# Substitutions in a minibinder against a DUF1868 domain-containing protein

The target was a DUF1868 domain-containing protein from Marseilleviridae.

Target sequence: MMKISQDGIYQPFYGVTVLSKNLDKETFLIEEEIWKSSLSSAFSPLPFESYHMTVFDLVVPENSQTKEKFGNFLSQNRVLLNKIAQECQKEREFVARLKRIYWTKGTLGIELEPCFDRRIRERISKRAGIKDNLGYTFHMTLAYRYKDRVLSEQEIESLKKVIRRVFPSGFAKFERPKLHMFESMREFICCE

Starting binder sequence: SYREALRAARDPVDRFLVIREGRDEFRRRLGPRARKAGLTPREQEAILAQAGAYFRSGNADLDELLAFYARELRGYAREYRRARRRARRRRRR

Modelled complex:
Amino acid sequence: MMKISQDGIYQPFYGVTVLSKNLDKETFLIEEEIWKSSLSSAFSPLPFESYHMTVFDLVVPENSQTKEKFGNFLSQNRVLLNKIAQECQKEREFVARLKRIYWTKGTLGIELEPCFDRRIRERISKRAGIKDNLGYTFHMTLAYRYKDRVLSEQEIESLKKVIRRVFPSGFAKFERPKLHMFESMREFICCE
Amino acid sequence: SYREALRAARDPVDRFLVIREGRDEFRRRLGPRARKAGLTPREQEAILAQAGAYFRSGNADLDELLAFYARELRGYAREYRRARRRARRRRRR
């Protein structure tokens, strides 16, 4: 099951993650810029309300990628998920420095350097019995790619200008880490 | 009501299942309207996701949110189409 189709439509993709939602208010301008520019011919913008930084990806149930099987997976892991949510409740909101805009074959985003207590990752890893397999490169995804093409300098420069307007201090604000569940890359549902 | 079900949810799993049910009803009610407004599948998904985000942000009464977004959906669709048309005219392929 792909995260996004060749037509730029986000597909069902089920999972559980710990993430922090972005709190900055003008991020709608970033989504608008991607929509109104030629970037939208290669990228499908995420809703600005969904912008976040992932703190710890939990187990993605490969054999649970239907609505019903995902529900069963959640019920089977209820106690663990409660414990993880309790760990998240000990945390605080934080800021992250914006490092650079990046793009890959899969995504367009902003690299981040967060100012938060990373020991929450160790506590979640221990409780879940999952090795922390995330690199220490944090980011905020703006869009998923559905067409492979070269980006022009003007496309990127226009986006950079909007990003500097939205984050004039060079920092973005984020909620404390919270447990989320999702059924597509477009929407992460806060479960706390 | 949705708000009552959400308050009664005792843990993350129950909370998610309540939110899923409300979101699914929201999408079921607004999806046909977005389609009749002539949006592409990508535009329909974007608007329904944004409307769903407002649903979760603290406006928990499903009927109130449905009435609000039914009214606003046409305006939002027009704005997206204008933005897309401008972008297409500027592109070279």

All structures and binding effects described here were computed, and confirming them would take experiments.

Trial 1. R56Q, in the binder's third helix, was predicted to improve binding. The arginine had formed a salt bridge with target E187. The glutamine instead lay against I189 and hydrogen-bonded to the backbone of F188 and C190, while binder R15 gained a hydrogen bond to the C190 backbone. A shorter, neutral side chain appeared to fit this target loop better. The variant became the running best.

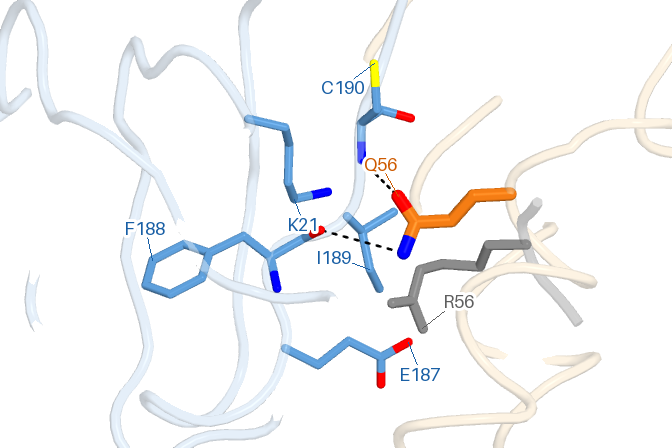
R56Q near target E187, F188, I189 and C190, with the old side chain in gray, the new one in orange and target residues in blue. Each close-up shows one of several predicted models, with close polar atoms joined by dashes; the discussion ignores those that don't recur across predictions.

Trial 2. D11W and P12I together caused a large decrease in predicted affinity. Binder D11 had paired with target R78, and P12, at the start of the second helix, had rested on L179 and C191. The variant could not be placed reliably on the target, so its contacts were unknown. Lost charge pairing, added bulk or a disturbed helix start could each have contributed. Both substitutions were discarded.

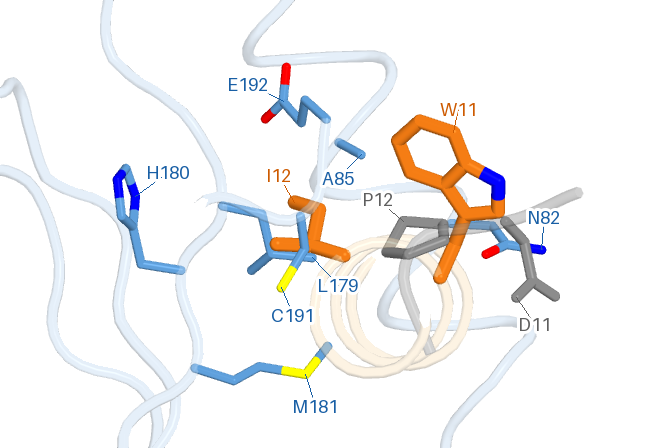
D11W and P12I laid onto the earlier design's pose, near target N82, L179 and C191.

Trial 3. V13T, in the second helix, left predicted binding essentially unchanged. Threonine, similar in shape to valine, kept the contacts with target L74 and R78 and added a hydrogen bond to the L74 backbone. That bond may only have offset the cost of burying a hydroxyl group. V13 was retained.

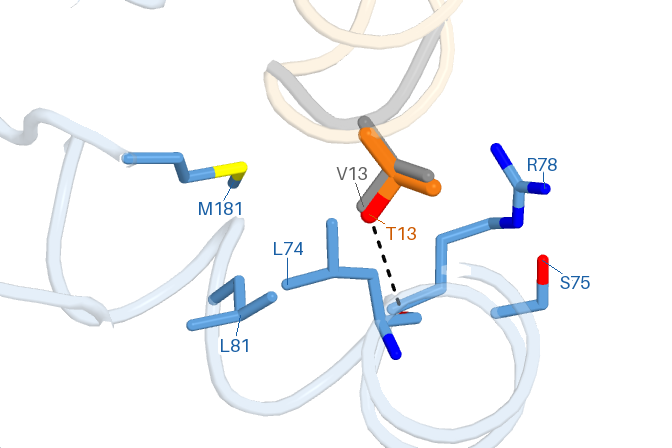
V13T beside target L74 and R78.

Trial 4. Predicted binding was reduced by F16M with R85K. Binder F16 had occupied a largely hydrophobic patch formed by target F70, L74, M181, E183, I189 and C191. Methionine reached L179 and H180 but lost F70, E183 and I189. Position 85 had no stable contact in either form, which made loss of the aromatic ring the likelier cause, although it was not tested alone. Neither substitution was kept.

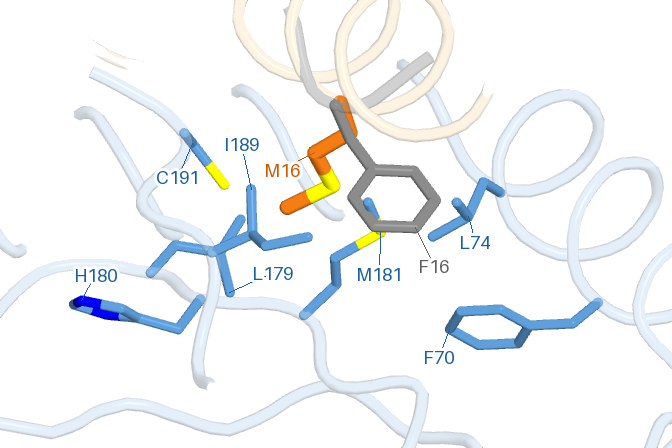
F16M among target F70, L74, L179, M181, I189 and C191.

Trial 5. D11S with F16A was predicted to impair binding. Serine gave up the salt bridge to target R78, and alanine retained only C191 from the phenylalanine's patch. New contacts from binder P12, V13 and L17 apparently did not compensate. The result was consistent with a need for a large side chain at position 16, but the lost salt bridge could also have mattered. The running best stood.

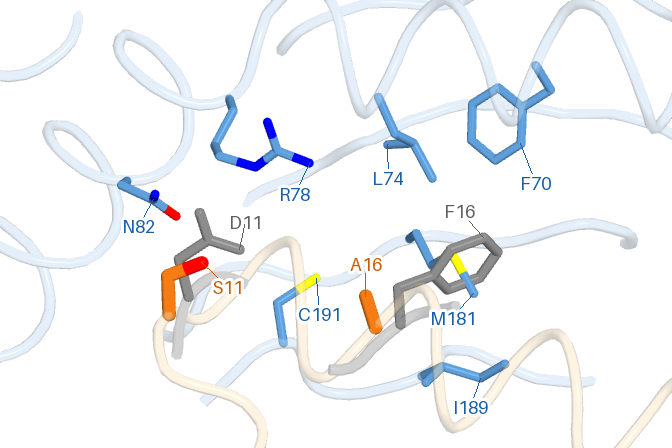
D11S and F16A with target F70, L74, R78, M181 and C191.

Trial 6. R42K with R89D made no appreciable difference to predicted affinity. In the third helix, R42 had lain against target W35, whereas lysine only grazed W35 and I9. Position 89 made no lasting contact with either charge. The arginine's contact with W35 seemed to contribute little in this design, and the pair was not adopted.

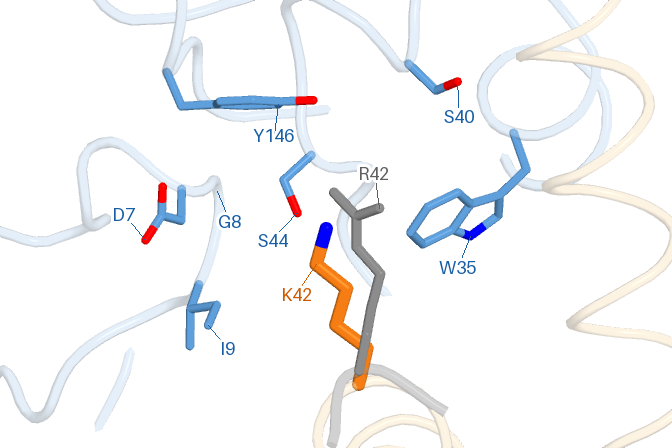
R42K near target I9 and W35.

Trial 7. Predicted affinity increased with L48F, in the third helix. Neither side chain made sustained contact with the target. Elsewhere, binder P12 regained a contact with target N82, and binder R20 lost its hydrogen bond to the K67 backbone. These shifts did not explain the gain, which may have come from packing within the binder. L48F joined R56Q in the running best.

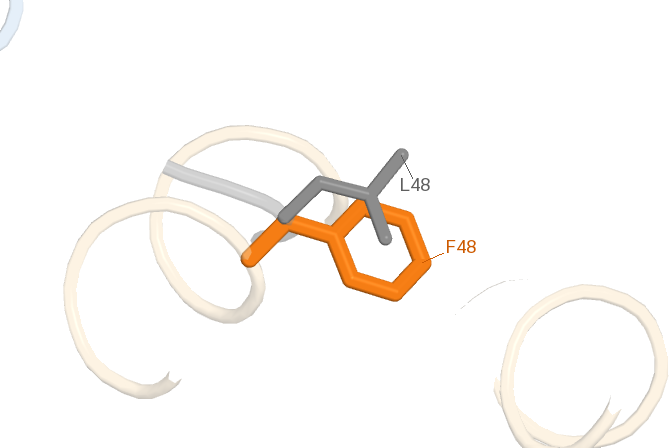
L48F, with no target residue close enough to be drawn.

Trial 8. With Q56I, predicted binding stayed about level. Isoleucine lay against target I189 and C190 but could not reproduce the glutamine's hydrogen bond to the C190 backbone. That bond therefore seemed replaceable by nonpolar contact, suggesting that a close fit to the loop mattered more than polarity. Q56 remained.

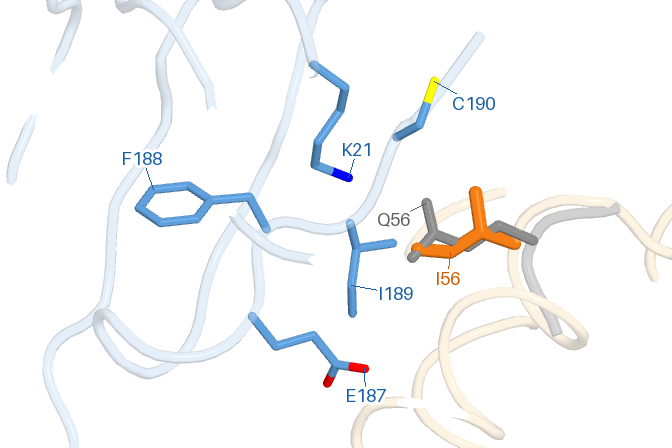
Q56I beside target I189 and C190.

Trial 9. R15V, in the second helix, had little effect on predicted binding. The arginine had touched target C191 and E192 and hydrogen-bonded to the backbone of C190 and E192. Valine kept only the C191 contact, so the polar interactions at the target's exposed C terminus appeared dispensable. The substitution was not carried forward.

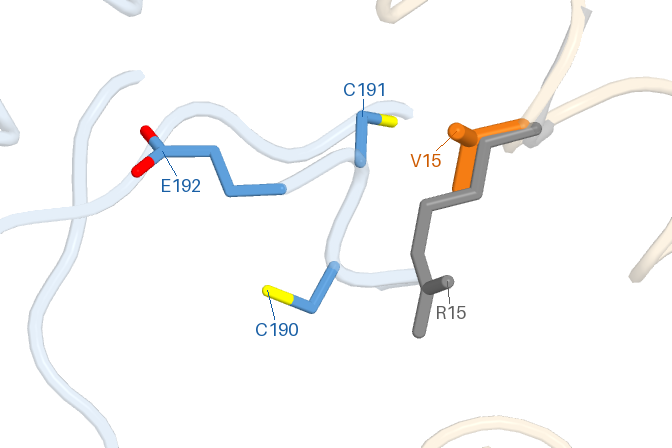
R15V next to target C190, C191 and E192.

Trial 10. Y80F with R86A, both in the fourth helix, was predicted to improve binding. Neither original residue had a stable target contact in the running best. F80 now rested on target W35, while A86 only brushed K36. Binder R42 gained contacts with G8 and the S40 backbone, and binder R20 recovered its bond to the K67 backbone. Removing the hydroxyl may have favored contact with the tryptophan, and removing the arginine may have eased repulsion from K36. The effects were not separated, and both substitutions entered the running best.

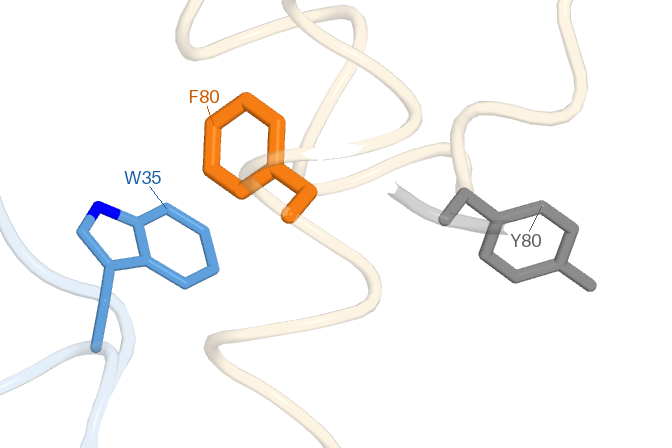
Y80F beside target W35, with the old binder laid onto the new pose.

Trial 11. Predicted binding was about the same after E45D and A83Y. In the third helix, the shorter aspartate preserved the salt bridge to target R186. In the fourth, tyrosine kept the alanine's contacts with W35 and K36 and added packing and a hydrogen bond with E32. The larger contact area brought no evident net benefit, and neither substitution was retained.

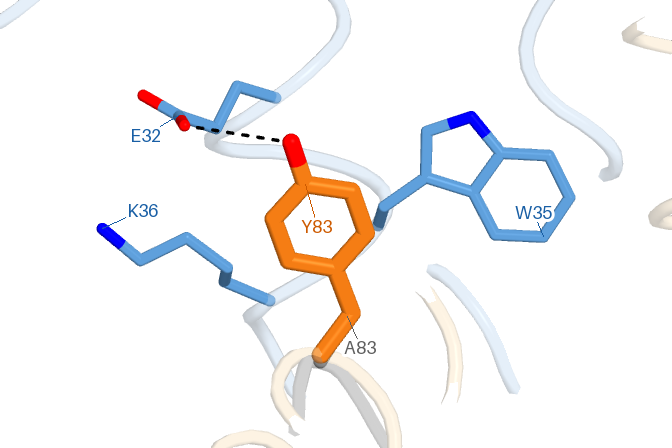
A83Y near target E32, W35 and K36.

Trial 12. R15L with R90E produced no clear change in predicted affinity. Leucine still touched target C191 and E192 but lost the hydrogen bond to the C190 backbone. In the fourth helix, R90 had formed a salt bridge with E33 and a hydrogen bond with S158. Glutamate lost both, kept the S37 contact and bonded to the S38 backbone. Tolerance of this charge reversal suggested that the E33 pairing was not essential. The running best was unchanged.

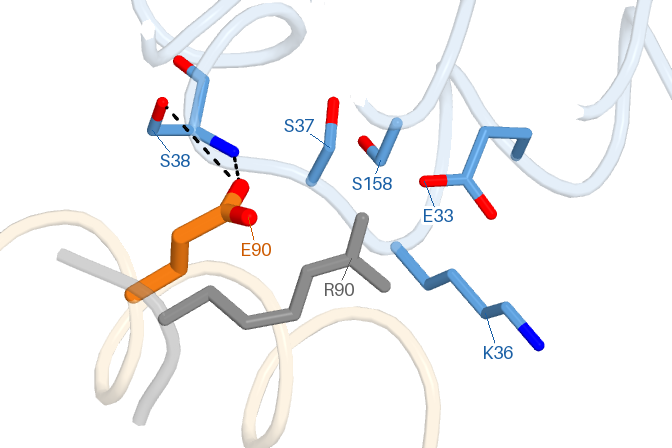
R90E with target E33, S37, S38 and S158.

Trial 13. Predicted affinity decreased with Q56Y and R90K. Tyrosine still touched target I189 but exchanged the backbone hydrogen bonds to F188 and C190 for one to E187. Lysine preserved the E33 salt bridge and lost S37 and S158. Since position 90 had tolerated glutamate, a poor fit of the bulky tyrosine was the more plausible cause, though unproven. Both were dropped.

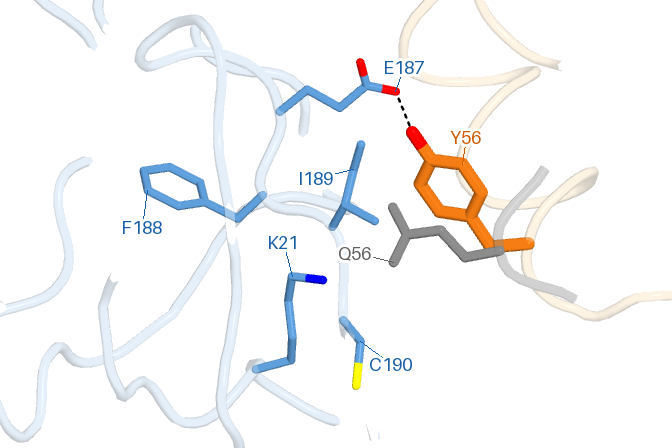
Q56Y beside target E187, F188, I189 and C190.

Trial 14. D24Q combined with R91Q was predicted to impair binding. In the second helix, D24 had formed a salt bridge with target K67 despite lying near the like-charged E183, and glutamine made only marginal contact with either. Near the binder's C terminus, Q91 largely lost the arginine's contact with S38. Either loss could have been responsible, and the pair was rejected.

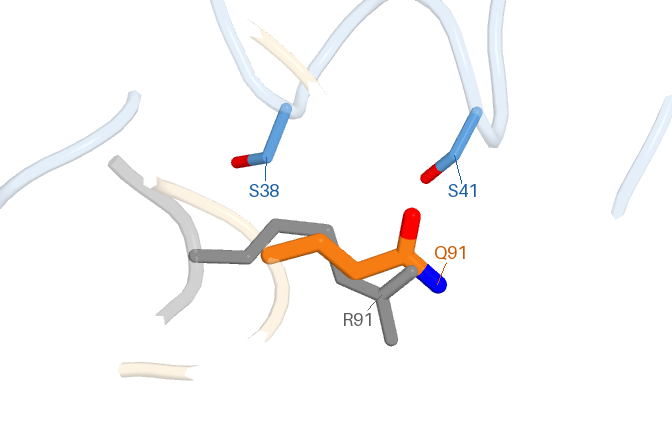
R91Q near target S38 and S41.

Trial 15. E45Q left predicted binding much as it was. The salt bridge to target R186 disappeared, but the glutamine stayed against that residue, reached I9 and Y10, and hydrogen-bonded to the Y10 backbone. Neutral polar contacts could apparently stand in for the charge pair. E45 was kept.

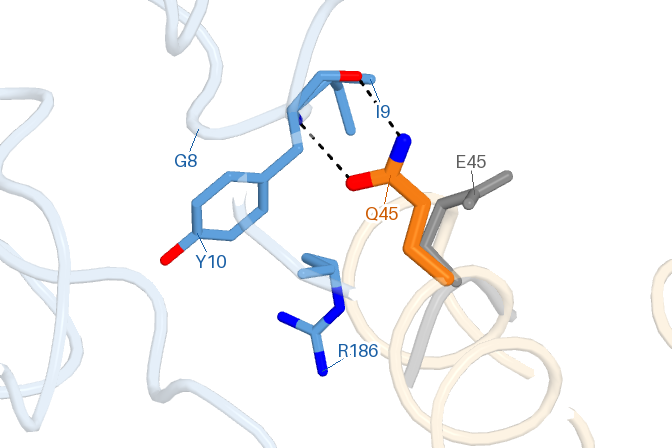
E45Q among target I9, Y10 and R186.

Trial 16. A5E, in the first helix, was neutral for predicted binding. Neither residue engaged the target consistently, so the added charge probably had no partner there. Binder A49 lost its contact with target R186 without apparent cost. The substitution was not adopted.

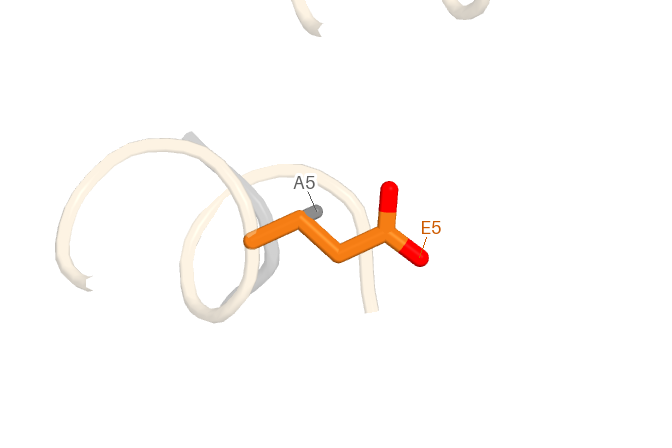
A5E, with no target residue near enough to be shown.

Trial 17. Predicted affinity held roughly steady with A53Q, in the third helix. Glutamine kept the alanine's contact with target E49 and added a hydrogen bond to K21. Such a bond may gain little when both partners can also bond to water. A53 stayed.

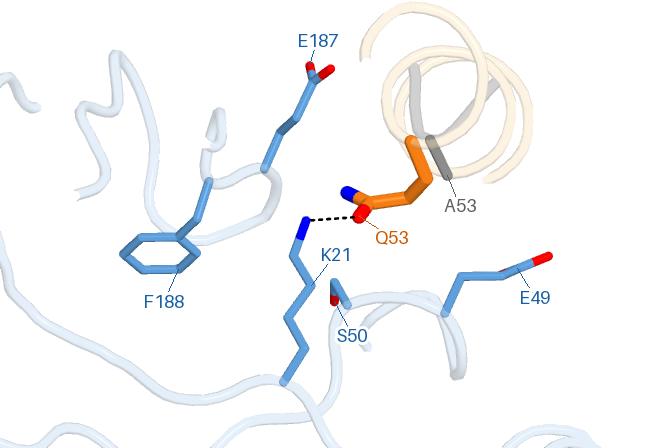
A53Q near target K21 and E49.

Trial 18. A83W did not noticeably alter predicted binding. Tryptophan maintained the contacts with target W35 and K36 and extended to E32, much as tyrosine had. This site seemed to have room for large rings without rewarding them, and alanine was retained.

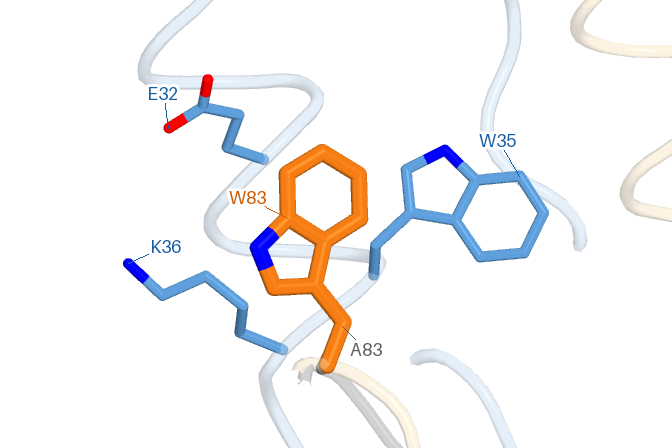
A83W beside target E32, W35 and K36.

The best design overall came from trial 10 and carried L48F, R56Q, Y80F and R86A. Its predicted binding was greatly improved over the starting design, and its interface was modelled with confidence.

Final binder sequence: SYREALRAARDPVDRFLVIREGRDEFRRRLGPRARKAGLTPREQEAIFAQAGAYFQSGNADLDELLAFYARELRGYAREFRRARRAARRRRRR

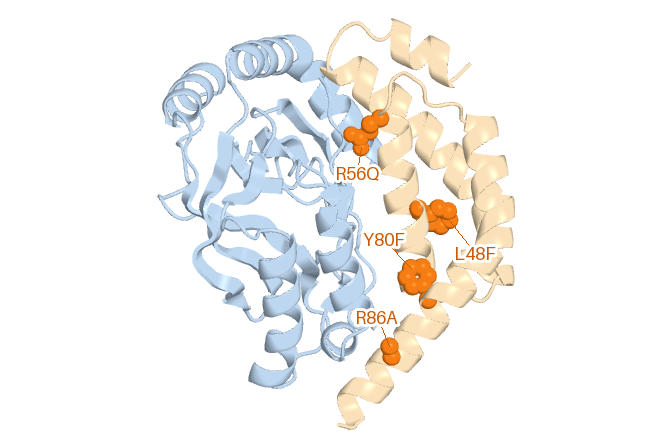
The final complex, with the target in pale blue, the binder in pale orange and the side chains that differ from the start as orange spheres.

The predictions favored a binder whose second helix placed an aromatic F16 in the target's hydrophobic patch around F70, L74, M181 and I189, with P12 and V13 alongside. Charge pairs bordered this patch: binder D11 and D14 with target R78, D24 with K67, R20 with E183, and R23 with E183 and E187. Position 56 did best with a medium-sized neutral residue, glutamine or isoleucine, against target I189 and C190. Around target W35, the favored design had binder R42, F80 and A83, with a small residue at 86. Phenylalanine at 48 was also preferred, apparently indirectly.

The predictions argued against arginine at 56. On the weaker evidence of paired substitutions, they also disfavored tyrosine there, bulky replacements at 11 and 12, loss of the ring at 16, and removal of the charges at 24 and 91. Extra hydrogen bonds from positions 13 and 53, or larger rings at 83, offered no predicted gain.